# Designing a minibinder for an alphaproteobacterial transcriptional regulator

A binder at this site had to cover small nonpolar patches while accommodating the charged and polar side chains around them. The surface, formed by helices, strands and loops, belonged to a transcriptional regulator from Alphaproteobacteria, possibly a single domain of it.

Target sequence: MTTACLKAGQTTPIRESSAVDIDSAAAALRAISNVHRFMILCLLAEQEHTVGDLERAVGIRQPSMSQQLARLREDGIVSCTRDGKSMIYALTDSRVRQVILTLSTIYHR

Starting 70-residue binder: REVVSSSEFIEFNGNNIEIFYDADGNVLQLNLLTEQGKIGVDIDPEELQNLTEEVLEDFVRRAKAKLAAQ

Nothing was measured in a lab: all structures were predicted, and each effect was judged from the computed interface. A script applied mutations to the incumbent, the best design at the time. Target residues are always labelled as such, and all others are the binder's.

## 1. E35T

E35T underperformed the starting design in silico by a wide margin. The backbone of loop residue E35 had hydrogen-bonded to target R61, whereas threonine only grazed target R61 and Q62. R1 also lost its packing against target T81. These modest changes did not fully explain the drop.

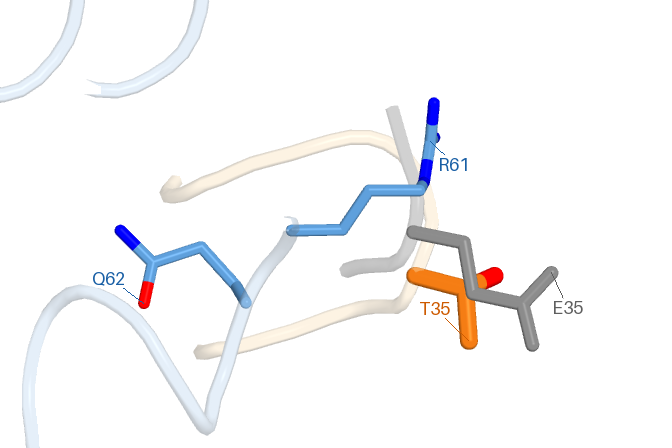
E35T beside target R61 and Q62, with the old side chain gray, the new one orange and target residues blue. Throughout, dashed lines are the polar contacts of just the one model drawn; only those that persist from model to model count as bonds in the text.

## 2. E2W + V4E + Q29D + G37Y

The calculation strongly disfavored E2W + V4E + Q29D + G37Y. In the incumbent, E2 and V4 paired backbone to backbone with target R82 and C80, Q29 on the third strand contacted target R82 and M87, and loop residue G37 lay at the margin. The variant could not be placed reliably. A charge replacing nonpolar V4 may have hurt, but no mutation was isolated.

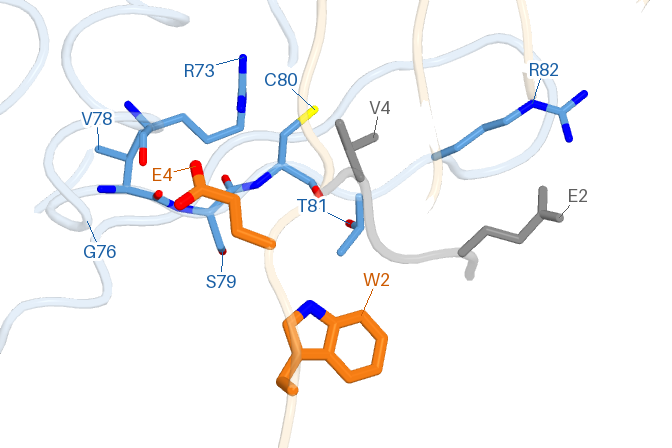
E2W + V4E, overlaid on the earlier design's pose, near target R73, C80, T81 and R82.

## 3. F9M

F9M was expected to give a weaker binder. On the first strand, F9 had rested against target helix residues S66, Q67 and A70. Methionine lay against target P63 and Q67 instead, while L33 lost target S66 and K38 lost its hydrogen bond to the backbone of target K85. A flat ring probably covered this helix better than a flexible chain.

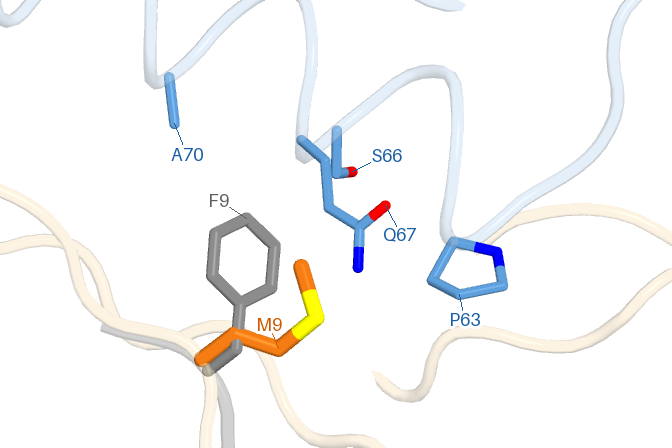
F9M with target P63, S66, Q67 and A70.

## 4. K66E

K66E outperformed the starting design in silico and became the incumbent. K66, on the second helix, had placed a positive charge near target K85, and glutamate formed a salt bridge there. Replacing repulsion with attraction apparently outweighed the loss of D42's salt bridge to the same lysine and of the hydrogen bond from S5's backbone to target R73.

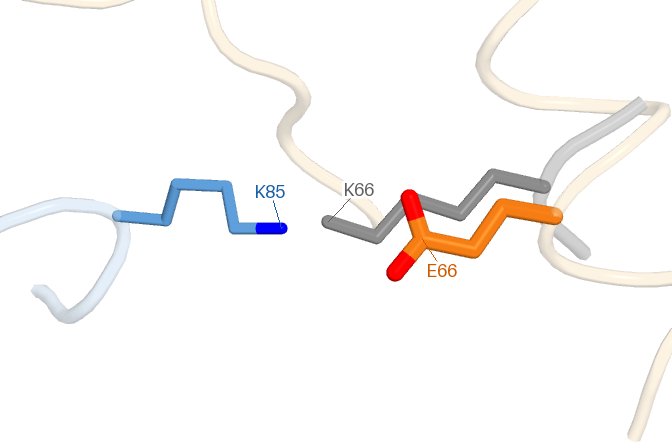
K66E next to target K85.

## 5. K38Q

With K38Q the modelled interface improved, and the mutation was kept. Loop residue K38 had touched target V51 and hydrogen-bonded with target E55 and K85. Glutamine packed against target V51 and Q62, while Q29 settled against target R82 and K85 and took over the bond to the latter's backbone. Removing more positive charge near target K85 may have helped.

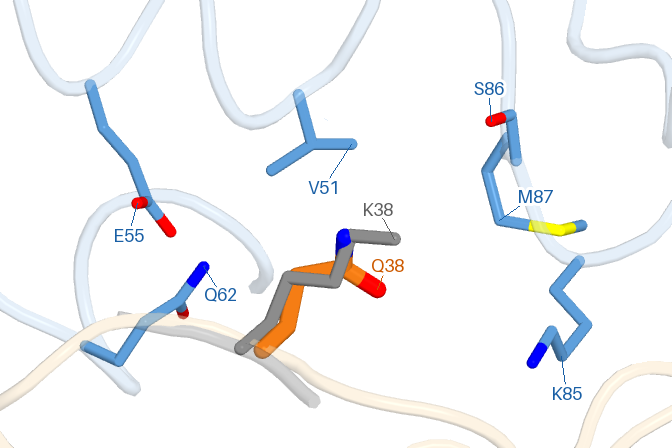
K38Q among target V51, E55, Q62 and K85.

## 6. E35D

E35D performed about as well as the incumbent in silico and was not adopted. By now E35 had no persistent partner, and the shorter aspartate merely brushed target R61 and Q62. Q29 gained packing against target M87, without evident benefit.

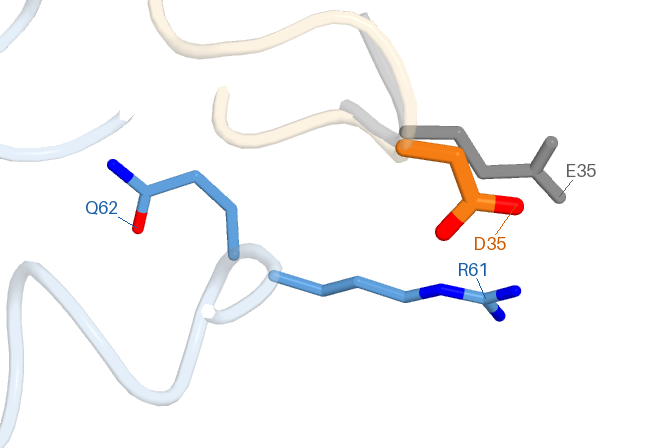
E35D near target R61 and Q62.

## 7. L28I

The calculation was indifferent to L28I, so the incumbent stood. On the third strand, a marginal contact with target R82 became a hydrogen bond from the binder's backbone. Q29 meanwhile traded target K85 for target M87, so gains and losses may have cancelled.

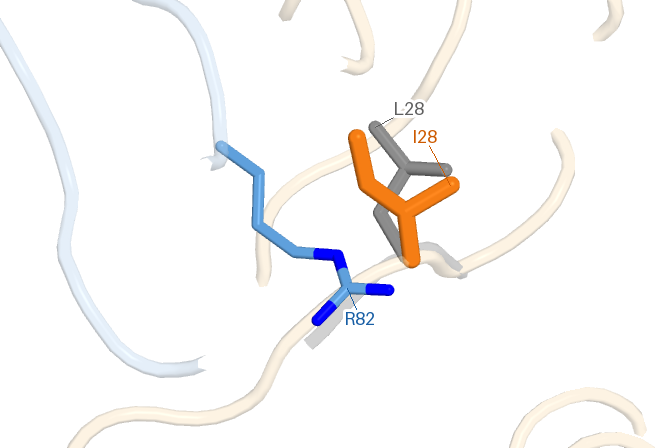
L28I alongside target R82.

## 8. F9S

The modelled interface deteriorated with F9S. Serine scarcely reached target S66, giving up the ring's coverage of target S66, Q67 and A70. Contacts shifted elsewhere, including a new hydrogen bond from E18 to target S66, but did not compensate. Like F9M, this suggested that the target helix needed a broad nonpolar partner.

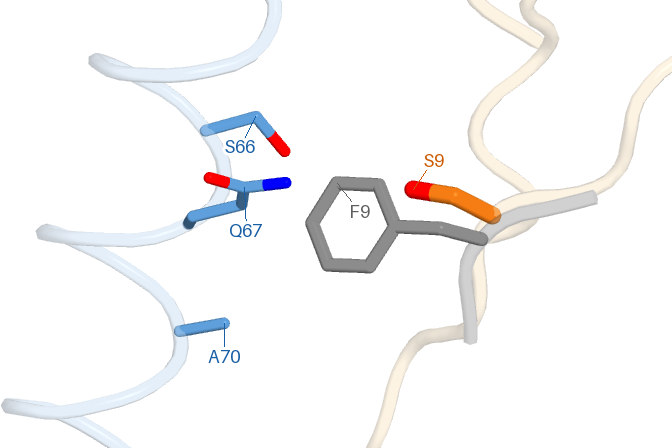
F9S facing target S66, Q67 and A70.

## 9. E2Q

E2Q left predicted binding essentially unchanged and was not carried forward. Glutamine preserved the backbone pairing with target R82 and replaced the salt bridge with a hydrogen bond and packing. The charge at position 2 therefore seemed dispensable, although a new salt bridge between E35 and target R61 may have masked a cost.

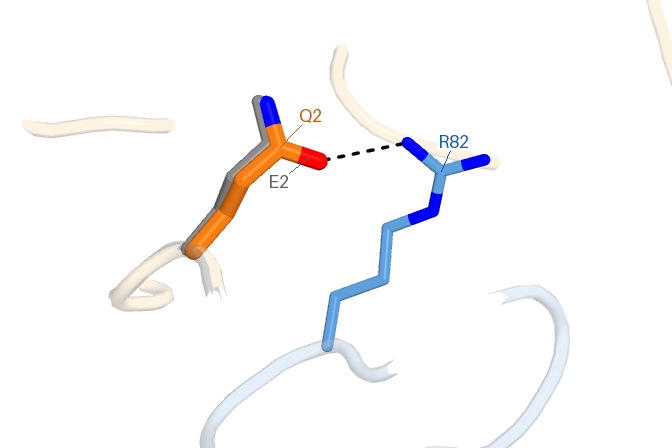
E2Q beside target R82.

## 10. E2K + F20L + L33I + G40Y

E2K + F20L + L33I + G40Y was expected to be a much weaker binder. No dependable pose emerged. Previously, E2 had paired with target R82, F20 on the second strand had packed against target M87, L33 had covered target Q62, P63 and S66, and G40 had skimmed target K85. Charge repulsion, altered packing and crowding were all plausible, but this trial could not separate them.

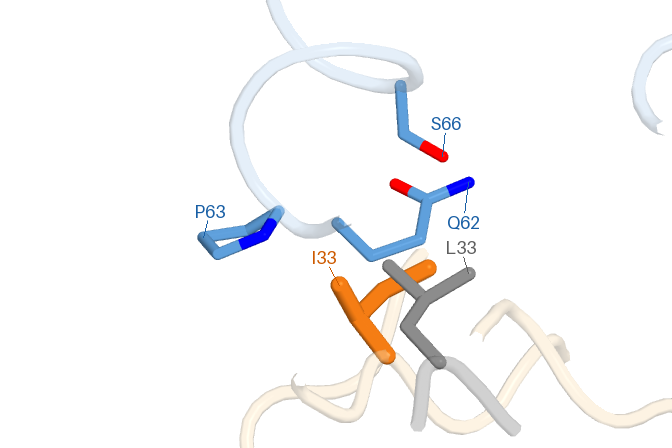
L33I with target Q62, P63 and S66.

## 11. S5D

S5D was neither favored nor disfavored by the calculation, and serine stayed. Both side chains made only glancing contact with target R73 from the first strand, so the added charge found no salt bridge. Q29 lost its packing against target R82 at no clear cost.

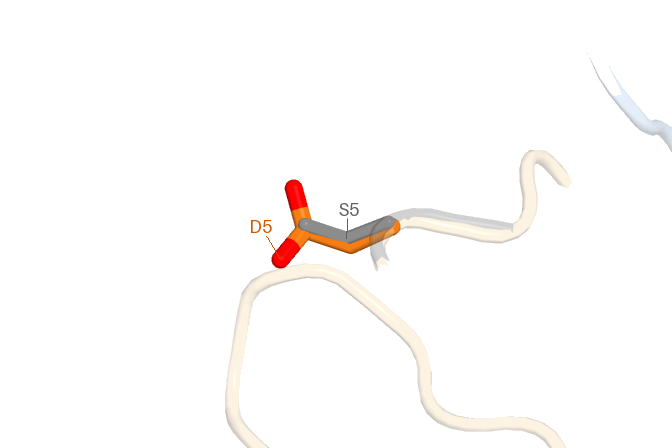
S5D, with no target residue near enough to draw.

## 12. L33I

On its own, L33I greatly underperformed the incumbent in silico. This third-strand position kept target Q62 and P63 but lost target S66. V4 also slipped off target R73, and Q29 lost contacts with target R82 and K85. Isoleucine branches closer to the backbone than leucine, which may have unsettled the wider fit. This mutation could have accounted for much of the loss in trial 10.

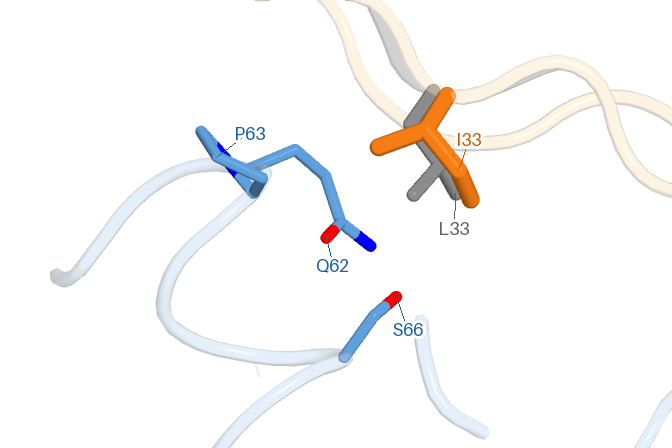
L33I opposite target Q62, P63 and S66.

## 13. L28Y

L28Y made the modelled interface deteriorate sharply. Unlike leucine, tyrosine packed against target R82 and hydrogen-bonded to it through the binder's backbone. However, target K85 lost its salt bridge with E66 and its contacts with Q29. The bulky ring may have gained local contact at the expense of the surrounding network.

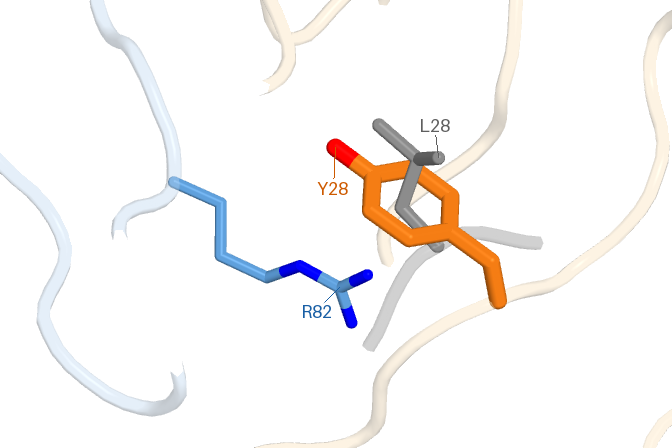
L28Y next to target R82.

## 14. L28M + N31A + I43T + K64Y

The calculation favored L28M + N31A + I43T + K64Y, and all four entered the incumbent. The backbone of M28 hydrogen-bonded to target R82, which loop residue T43 now lightly touched. A31 lost asparagine's faint contacts with target K85 and M87, and helix position 64 remained without a stable partner. Q29 exchanged its hydrogen bonds to target R82 and K85 for bonding to the backbone of target G84, and packed against target M87.

No single mutation could be credited. Isoleucine and tyrosine at position 28 had made the same backbone bond, so it was unlikely to explain the gain alone.

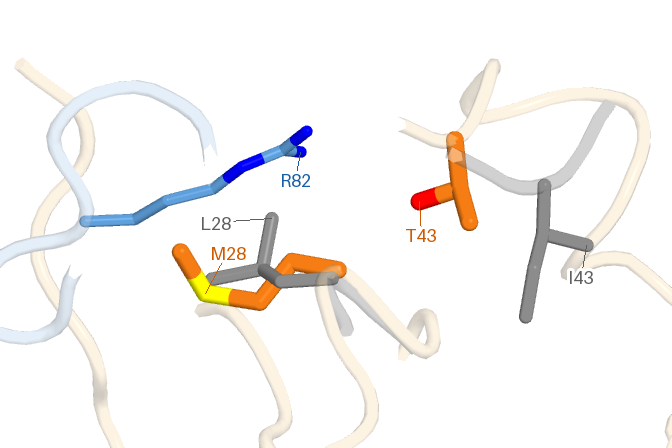
L28M + I43T around target R82.

## 15. T43V

T43V roughly matched the incumbent in silico, and threonine was retained. These similarly shaped residues both sat at the fringe of target R82, suggesting that the hydroxyl contributed little.

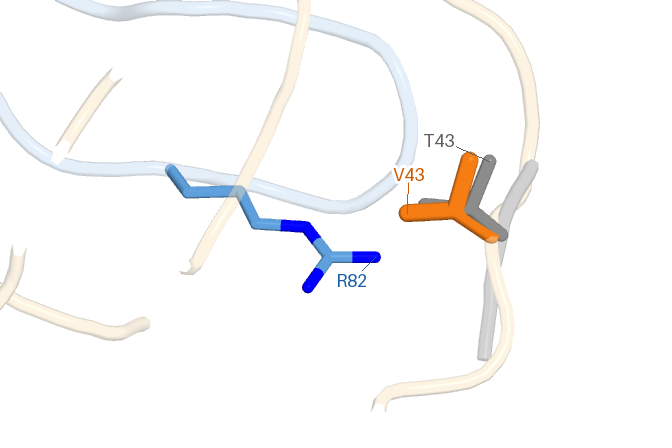
T43V near target R82.

## 16. R1I

R1I was expected to weaken binding. The N-terminal arginine had formed a salt bridge with target E48 and lain against target T81 and D83, while isoleucine kept only target T81. New contacts from V3 to target T81 and Q38 to target S66 did not make up the difference. A long, positive side chain probably suited this acidic patch.

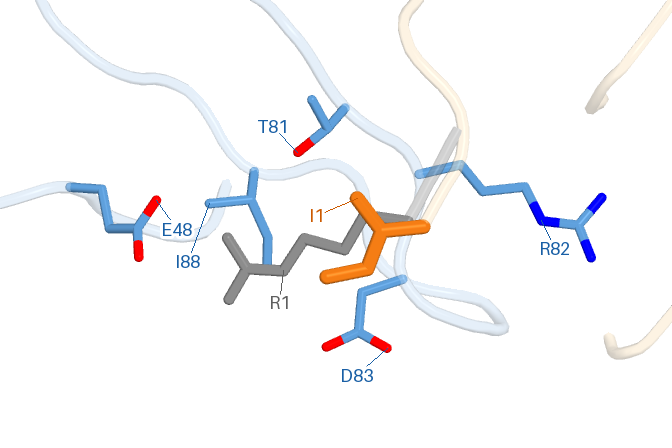
R1I among target E48, T81 and D83.

## 17. R1W + V3M + Q36R + E66Q

R1W + V3M + Q36R + E66Q was heavily disfavored by the calculation. W1 paired with the backbone of target R82 but lost the salt bridge to target E48, and Q66 only packed against target K85. In the loops, M3 gained packing against target T81, while R36 lost glutamine's slight contact with target E55. The missing salt bridges were a plausible cause, though the mutations were not separated.

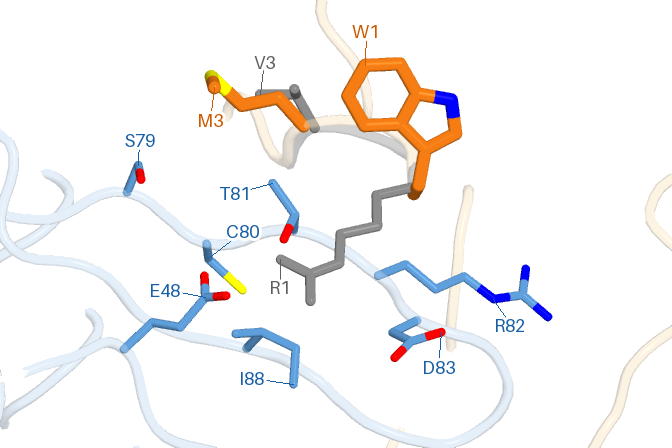
R1W + V3M near target E48, C80, T81, R82 and D83.

## The final design

The best design came from trial 14 and carried L28M + N31A + K38Q + I43T + K64Y + E66 in place of K66. It far outperformed the start in silico, with a confidently predicted interface.

Final sequence: REVVSSSEFIEFNGNNIEIFYDADGNVMQLALLTEQGQIGVDTDPEELQNLTEEVLEDFVRRAYAELAAQ

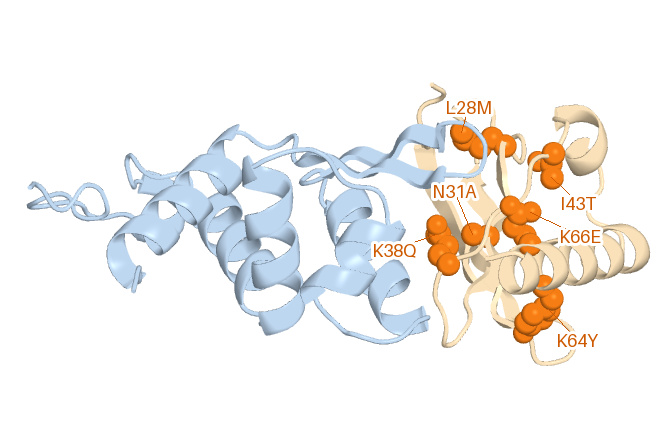
The final complex, with the target pale blue, the binder pale orange and side chains that differ from the start as orange spheres.

## What this target wanted from a binder

On the target's helical face, the predictions favored nonpolar side chains of specific shape: an aromatic F9 over target S66, Q67 and A70, and leucine at 33 against target Q62, P63 and S66.

Along the target's strands, the preferred design paired the backbones of E2 and V4 with target R82 and C80, and either glutamate or glutamine served at position 2. F20 and Q29 covered target M87, and S7 hydrogen-bonded to target R73, though none of these was tested alone.

Among the charges, the predictions favored arginine at 1 for target E48, glutamate at 66 for target K85, and neutral glutamine over lysine at 38. They tolerated S5D, E35D and T43V. The changes to avoid were methionine or serine at 9, isoleucine at 33, tyrosine at 28, threonine at 35, a nonpolar residue at 1, and positive charge facing target K85.